# Side-chain swaps in a minibinder against a type I restriction-modification specificity subunit

The target is specificity subunit S of a type I restriction-modification system from Lactobacillaceae, or possibly one domain of it.

Target sequence: MFPTQFTGASFTWERKKLGILTTRVRSYSFSRSVEVKEETGVKYVHYGDIHTSVANEIGKNNNLPFINETYKESDELKLDDVIVADASEDYKGIADAAVIIDNLPYTIIAGLHTIALRPTSLIKGYFLYYIFKTENFKRFGYKIGTGLKVFGISYNNLAKYKVYYPQEIEEQEKIIGILSNLTNSINLHEDYLQFLHDFKSFLLQKIVFR

Starting binder sequence: MSEEERKKAERRRIAREFFAALEREAARNNRLVRELVEARETMTPEEREEIFAGARRFEERGERLFNRAIRKMAEVG

The two are predicted to dock like this:
């Protein structure tokens, strides 16, 4: 056995069913009717917010609604948990997904028409999030979700999805880092540029109007 | 060579190609970021929008590369 070096790539990819790679976290039948305006410190993920991209990469700044409902502490969503919308008004929203990307300053619970998945040590949830954005997964979600008046998917069928993933966590993290850094790099520099632009304008204003 | 060994070898080939392509996109993005930082004091709104448009195109490419790699692995089995 050769010692592991920091090279970042063995290129060894495995195939396993989603039900082996994750454990299920309970979702609650919390509909829009349970939303409250009070800042309770407890938020929830509604399948509609996943479809409208309000809640895809869930961090500290997502504007999610508050609830004041009973739930078990063990059902709280955690960093790296993945949530799949199990229903849609049309076929295009079947199996849209969200991922928890930060330690959050609020409690968050999986709500109506969601399936919440906690990754095992074999796979990063953020890597699964990118898997769920692929055409391969969307096509699978469409196939298992059709045939009723409302497009929907069951956990038992979702759990059969075959995931292709790097065996080494470090390779998963490198892929996540590159894919998310393309987006995050732009956002960080946009904010920084806006700050510099505003500061430059302030200084010019001060000099000109002294 | 067993069928499983053949599939693992083909998945390794696909992964190697994907990783190389993804790293090229990351290097391109890093150059874009450096240009942004270096131009920050003289950037016009039009230049800023062009940089952001370029960055959105790179983001789309990274996800397309991943999507293609997963499709190819699924074709292998």
């Amino acid at each position: 056995m050769f010692p592991t070096q920091f090279t970042g790539a063995s290129f060894t990819w495995e195939r396993k069913k989603l039900g082996i790679l994750t454990t299920r976290v309970r979702s609650y039948s919390f509909s829009r009717s349970v939303e409250v305006k009070e800042e309770t410190g407890v938020k929830y993920v509604h399948y509609g917010d996943i479809h409208t991209s309000v809640a895809n990469e869930i961090g500290k700044n997502n504007n999610l609604p508050f609830i004041n409902e009973t739930y078990k502490e063990s059902d709280e969503l955690k960093l790296d948990d993945v949530i799949v919308a199990d229903a849609s008004e049309d076929y295009k929203g079947i199996a849209d997904a969200a991922v928890i990307i930060d330690n959050l300053p609020y409690t968050i619970i999986a709500g109506l028409h969601t399936i919440a998945l906690r990754p095992t040590s074999l796979i990063k949830g953020y890597f699964l999030y990118y898997i769920f954005k692929t055409e391969n997964f969307k096509r699978f979600g469409y196939k298992i979700g059709t045939g009723l008046k409302v497009f929907g998917i069951s956990y038992n069928n979702l759990a059969k999805y075959k995931v292709y993933y790097p065996q080494e966590i470090e390779e998963q993290e490198k892929i996540i880092g590159i894919l998310s850094n393309l987006t995050n790099s732009i956002n960080l520099h946009e904010d920084y540029l806006q700050f510099l632009h505003d500061f430059k304008s302030f200084l010019l204003q001060k000099i000109v109007f002294r | 060579m067993s069928e499983e060994e053949r599939k693992k070898a083909e998945r390794r080939r696909i992964a190697r190609e994907f990783f190389a392509a993804l790293e090229r996109e990351a290097a391109r993005n890093n150059r874009l970021v450096r240009e942004l930082v270096e131009a920050r004091e003289t950037m016009t709104p039009e230049e800023r929008e062009e940089i952001f448009a370029g960055a959105r195109r790179f983001e789309e490419r990274g996800e397309r590369l991943f999507n293609r790699a997963i499709r190819k692995m699924a074709e292998v089995g």

All structures and effects on binding are computed rather than measured, with each verdict reflecting how a predictive model rates the interface.

## 1. E23D + V33E

In the first helix of the starting binder, E23 forms a salt bridge with target K174, and V33 rests against target H189. With both swapped, predicted binding is essentially unchanged, and the starting design remains the incumbent.

The binder shifts on the target. D23 keeps the salt bridge and meets target T4, E33 only grazes target M1, and binder F58 reaches target F2. The new contacts may offset the one lost at position 33.

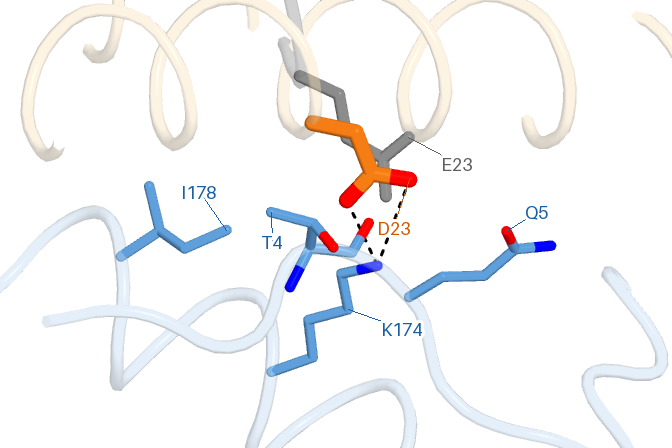
E23D with target T4, Q5, K174 and I178, showing the old side chain in gray, the new one in orange and target residues in blue. These views use one predicted model apiece and draw its polar contacts as dashes; the discussion ignores those that don't recur across predictions.

## 2. G77R

The binder's last residue, G77, lies in a loop and brushes target R15 and Y164. Arginine here is predicted to weaken binding, and the swap is dropped.

R77 finds no lasting partner, and binder R11 loses its contact with target Y164. A long, positive side chain may be poorly suited to the neighborhood of target R15, which carries the same charge.

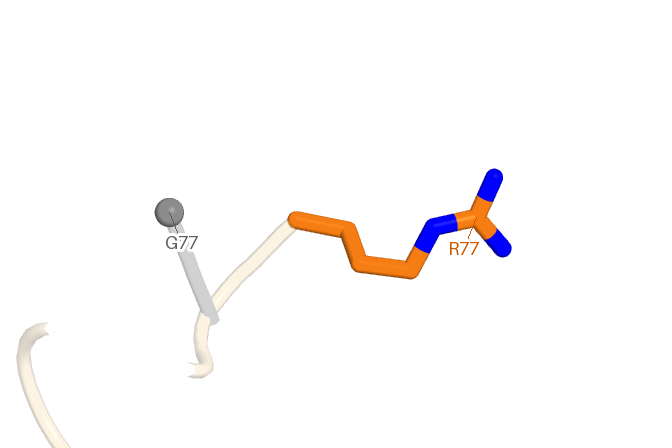
G77R, with the earlier binder overlaid on the variant's pose and no target residue near enough to draw.

## 3. E23V

This swap replaces binder E23, the salt-bridge partner of target K174, with a small hydrophobic residue. The variant ranks far lower than the incumbent.

It cannot be placed reliably on the target, so its contacts are unknown. Valine cannot form the salt bridge, but charge need not be the cause: a side chain that branches next to the backbone may fit this stretch of helix badly.

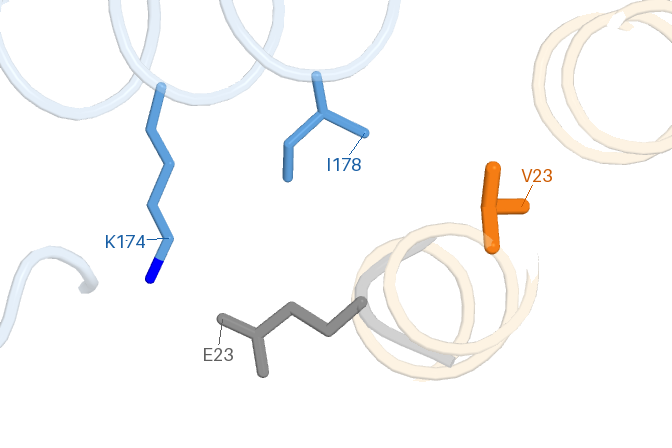
E23V overlaid on the incumbent's pose, with target K174 and I178.

## 4. F52R

F52, in the binder's second helix, lies against target E190 and L193. Swapping it for arginine leaves predicted binding about the same, and the incumbent stays.

R52 gives up target L193 but remains against E190 and forms a salt bridge with it. This part of the target offers both a hydrophobic and an acidic partner, and trading one for the other appears roughly even.

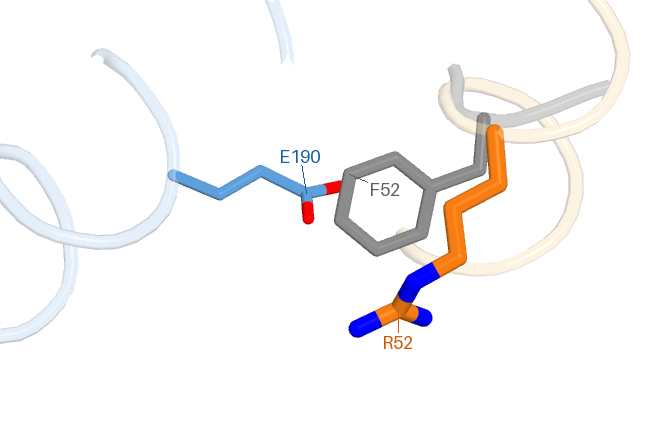
F52R beside target E190, with the earlier binder overlaid on the variant's pose.

## 5. R12L + N67R

Binder R12, in the first helix, touches target F11 and hydrogen-bonds to the backbone of target S10. Binder N67, in the second, sits against target T134 and E135, hydrogen-bonding to both the backbone and side chain of E135. Together the swaps are expected to hurt binding severely.

No dependable bound arrangement emerges. Arginine is plausibly too long to reproduce asparagine's close hydrogen bonds, although its effect cannot be separated from that of R12L.

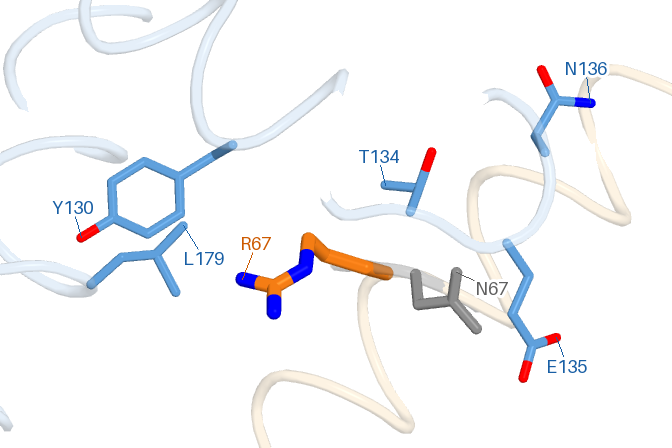
N67R overlaid on the incumbent's pose, with target Y130, T134, E135, N136 and L179.

## 6. A15M + R16M

Two neighbors in the first helix become methionine: A15, which nestles against target F11 and W13, and R16, which touches target F11. Predicted binding is greatly reduced.

M16 still meets target F11, but M15 retains only W13. Binder L22 loses target I175, while binder E23 gains a hydrogen bond to the backbone of target F6. Extra bulk at position 15 may wedge the helix away from the aromatic rings, though neither swap is tested alone.

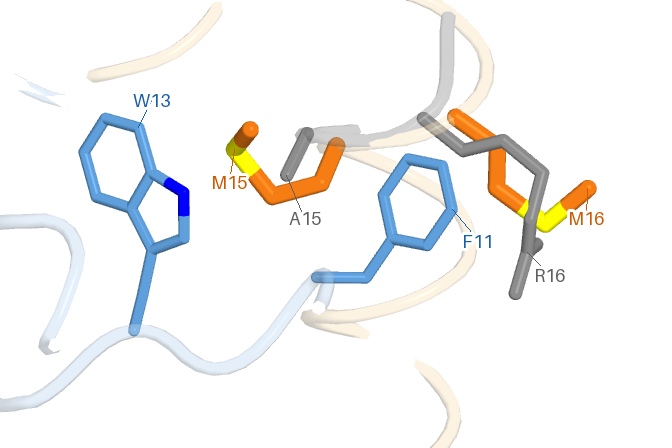
A15M + R16M with target F11 and W13.

## 7. R12K + R16P

Binder R12 and R16 both lean on target F11, and R12 also bonds to the backbone of target S10. The variant carrying lysine and proline at these positions is inferior by the score.

Both new residues still touch target F11, but the hydrogen bond is gone. Proline is the likelier culprit on chemical grounds, since it lacks the backbone amide hydrogen that helps hold a helix together.

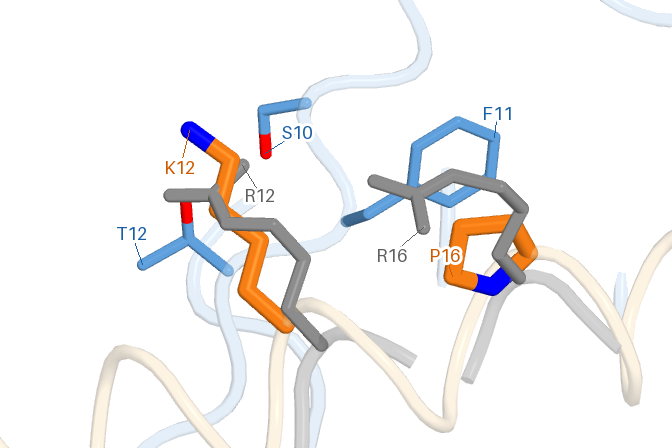
R12K + R16P with target S10, F11 and T12.

## 8. R12I + F52V

Branched hydrophobic residues replace binder R12, which contacts target S10 and F11, and binder F52, which contacts target E190 and L193. The variant ranks about level with the incumbent and is not kept.

I12 holds on to target F11 without the hydrogen bond to S10, and V52 only skims target I186 and E190. Binder I51 and R56 pick up target H189 and I186, respectively, while binder R11 leaves target Y164. Nearby residues seem able to compensate for the missing ring.

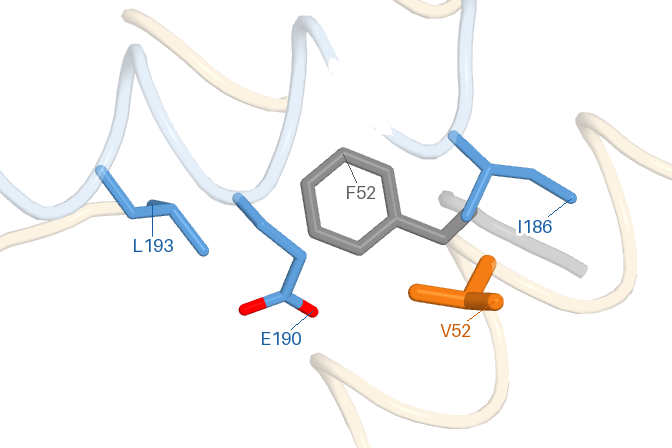
F52V with target I186, E190 and L193.

## 9. R11K + E59K

In the first helix, R11 hydrogen-bonds to the backbone of target W13 and touches target Y164. In the second, E59 lies against target T183 and hydrogen-bonds to it. Lysine at both positions is predicted to strengthen binding, and this variant becomes the incumbent.

Both hydrogen bonds disappear. K11 makes only glancing contact with target F11 and Y164, K59 lies along target T183 and I186, and binder A26 gains target F2. Lysine's hydrocarbon stem may suit the surface around I186 better than a carboxylate does, but either swap could be responsible.

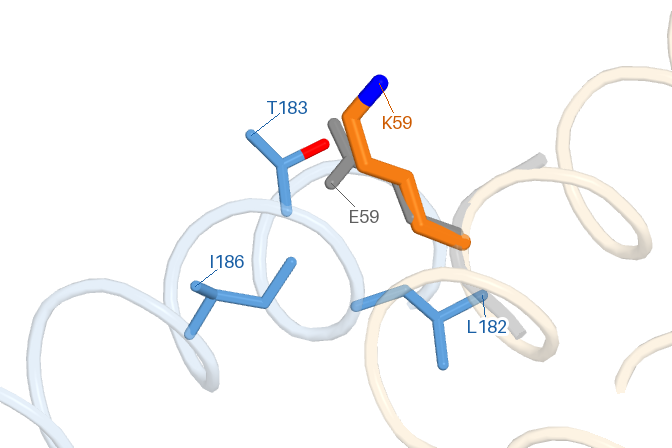
E59K with target L182, T183 and I186.

## 10. R12Y + F19E

In the new incumbent, binder R12 touches target F11, and binder F19 sits among target F6, F11, E171 and I175. The double swap is far inferior by the score.

The prediction gives no trustworthy placement for the binder. F19E would put a negative charge into a largely hydrophobic cluster, next to the acidic target E171. That is a plausible cause, although R12Y may contribute.

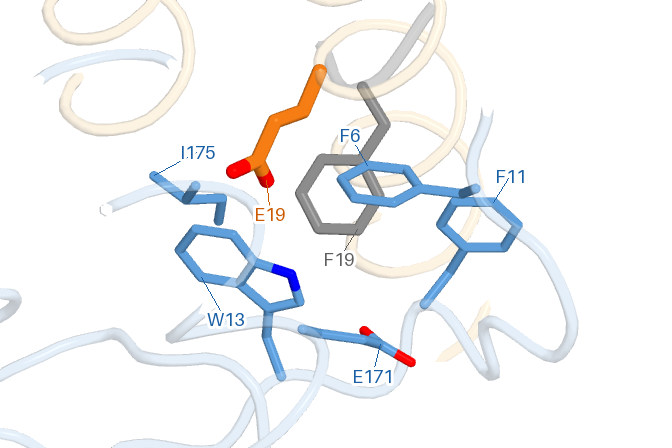
F19E overlaid on the incumbent's pose, with target F6, F11, W13, E171 and I175.

## 11. R40Y

Near the end of the first helix, R40 hydrogen-bonds to target Y192 and rests on both Y192 and L196. Tyrosine makes no clear difference to predicted binding, so the incumbent keeps arginine.

Y40 turns instead to target L193 and H197. Binder E41 gains target H197 and binder A55 gains target S185, whereas binder L36 and F52 lose target H189 and binder R48 loses target L193. This end of the interface apparently allows alternative arrangements of similar value.

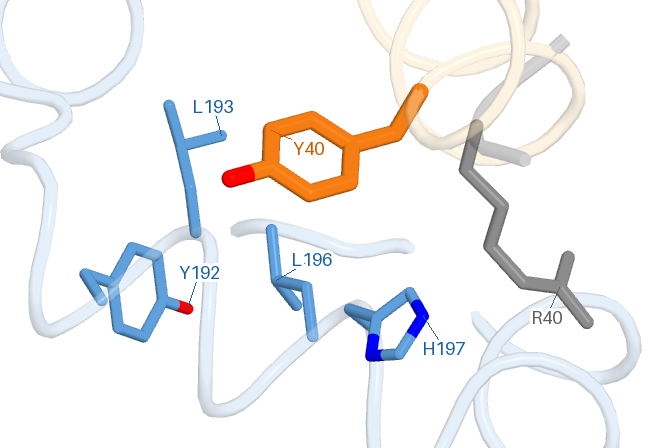
R40Y with target Y192, L193, L196 and H197.

## 12. F18S + F19Y

Binder F18 presses against target W13 and I175, while the adjacent F19 contacts target F6, F11, E171 and I175. With serine and tyrosine in their places, predicted binding is sharply reduced.

The modelled complex is too uncertain for contacts to be read. Serine removes one ring and tyrosine adds a hydroxyl to the other, so the pair probably covers this hydrophobic patch poorly. The share of each swap is unresolved.

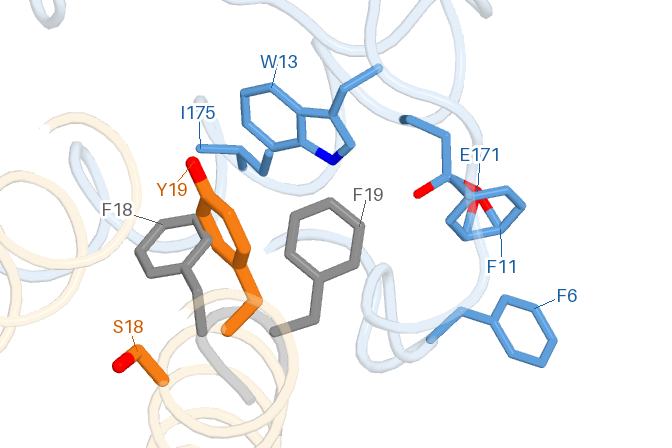
F18S + F19Y with target F6, F11, W13, E171 and I175.

## 13. F18V + E23W

Valine replaces binder F18, the partner of target W13 and I175. Tryptophan replaces binder E23, which in this incumbent lies along target T4, Q5 and F6 and hydrogen-bonds to the F6 backbone. The variant ranks lower.

V18 has no persistent contact, and W23 meets target P3. The binder moves, separating its A26 from target F2 and its L36 from target H189. Valine is probably too short to stand in for the ring, though the bulky tryptophan could also drive the shift.

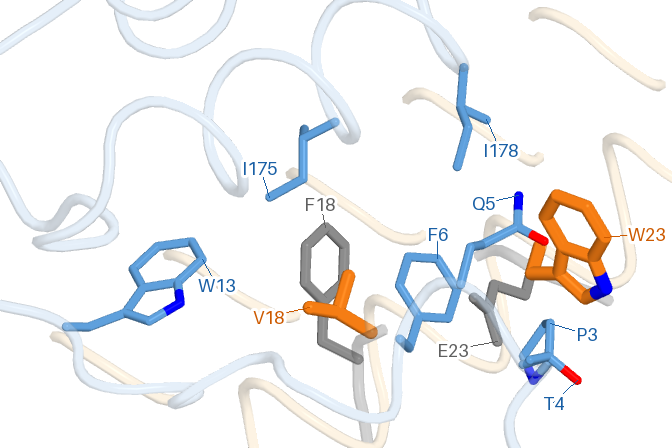
F18V + E23W with target P3, T4, Q5, F6, W13, I175 and I178.

## 14. E23M

Binder E23, which contacts the target loop from T4 to F6, is swapped on its own for methionine. Predicted binding is about unchanged, and the incumbent stands.

M23 lightly brushes target P3 and I178, and binder F19 gains target K174. Neither the charge nor the hydrogen bond at position 23 seems essential here. Valine's large predicted penalty may therefore reflect its shape, although that swap is made on a different incumbent.

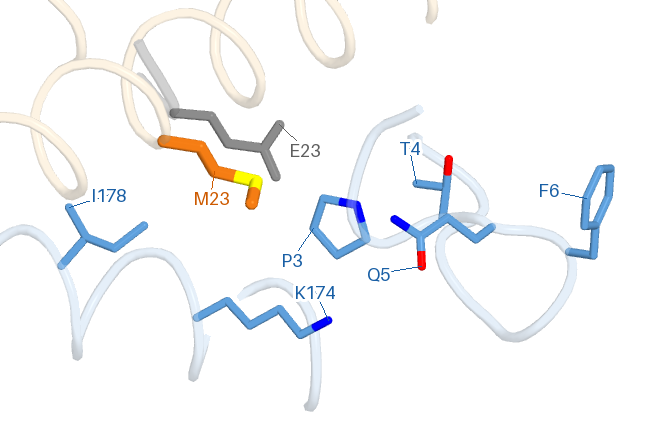
E23M with target P3, T4, Q5, F6, K174 and I178.

## 15. A27T + F66V

A27, in the first helix, scarcely reaches target T4. F66, in the second, is surrounded by target F127, Y130, I131, T134, I175 and L179. The two swaps are predicted to weaken binding greatly.

The binder has no well-defined position on the target. Valine would leave much of the hydrophobic pocket around F66 empty, which is the most natural explanation, but an effect of threonine on the first helix is not excluded.

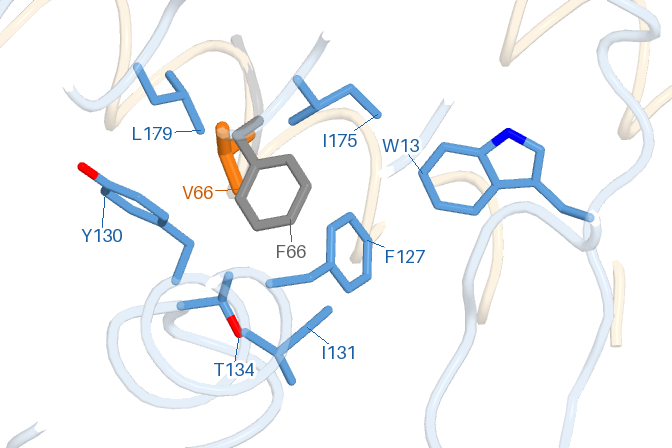
F66V overlaid on the incumbent's pose, with target W13, F127, Y130, I131, T134, I175 and L179.

## 16. E41F

Binder E41, late in the first helix, has no stable target contact in the incumbent. The phenylalanine variant ranks about the same and is not carried forward.

F41 finds no steady partner either. A large hydrophobic side chain presumably adds little where it has no target surface to cover.

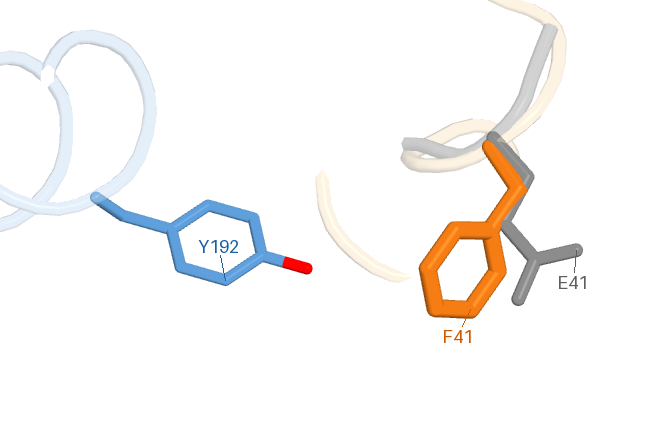
E41F with target Y192.

## 17. F58V

F58, in the binder's second helix, makes only marginal contact with target L182. The valine variant is superior by the score and becomes the incumbent.

V58 settles against target L182, and binder R56 forms a salt bridge with target E190. Binder A26 loses target F2, and binder E63 loses its salt bridge with target K133. The smaller side chain may let the second helix seat more snugly along the target helix.

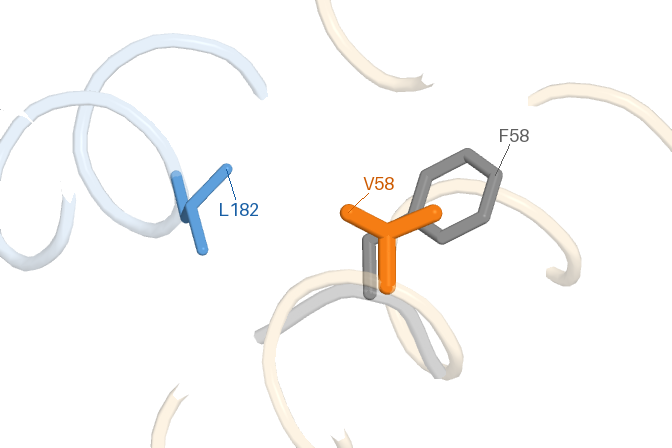
F58V with target L182.

## 18. R12K

Binder R12 rests on target F11, and lysine preserves its positive charge. The swap is expected neither to help nor to hurt binding, so arginine stays.

K12 makes the same contact, suggesting that either hydrocarbon stem serves against the ring. This also points to proline as the problem in R12K + R16P, with the caveat that R12 makes an additional hydrogen bond in the starting design.

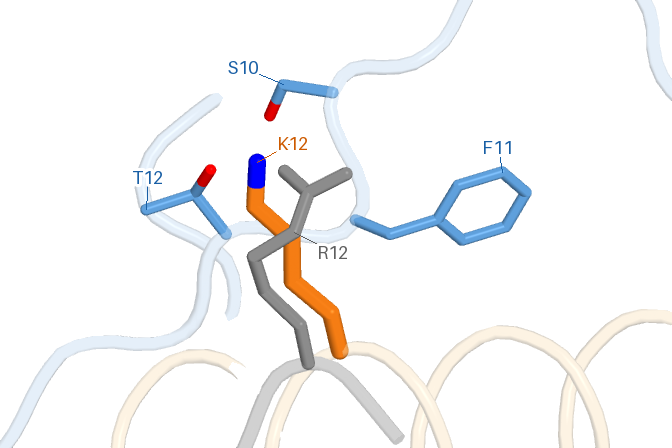
R12K with target S10, F11 and T12.

## The highest-ranked design

The last incumbent carries R11K + F58V + E59K. It ranks far higher than the starting design, and its interface is predicted with confidence.

Final binder sequence: MSEEERKKAEKRRIAREFFAALEREAARNNRLVRELVEARETMTPEEREEIFAGARRVKERGERLFNRAIRKMAEVG

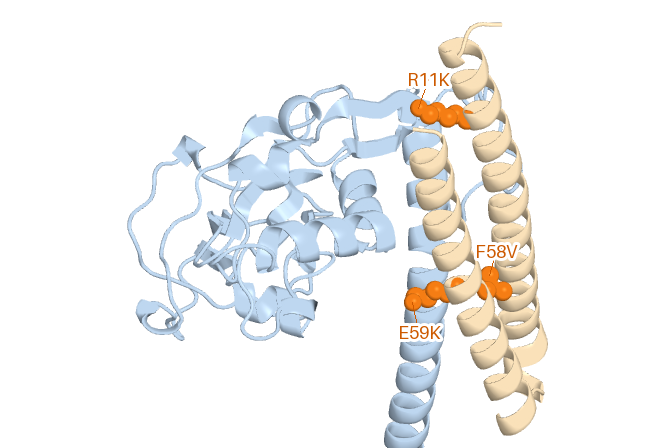
The whole final complex, with the target in pale blue, the binder in pale orange and the side chains that differ from the start as orange spheres.

## What this target wants from a binder

The predictions favor a hydrophobic core spread over both binder helices. Binder F18 and F19 cover the patch around target F11, W13 and I175, and binder F66 fills the pocket that includes target F127, I131 and L179. Beside them, the small A15 fits against the target's aromatic rings, and N67 hydrogen-bonds to the backbone of target E135. Every variant altering one of these binder residues ranks lower, though always with two swaps present. Binder L22, I70 and M73 extend the hydrophobic face but are untested.

Along the target helix from L182 to E190, the predictions favor a compact valine over phenylalanine at binder position 58. They also favor lysine at 59 together with lysine at 11. Binder positions 12, 40, 41 and 52 are more permissive, accepting quite different side chains without predicted gain, and position 23 tolerates methionine or, alongside V33E, aspartate.

The changes to avoid, by these predictions, are valine at binder position 23 and arginine at 77. The paired swaps further argue against smaller or more polar residues in place of the core phenylalanines, added bulk at 15 or 67, and proline within the first helix.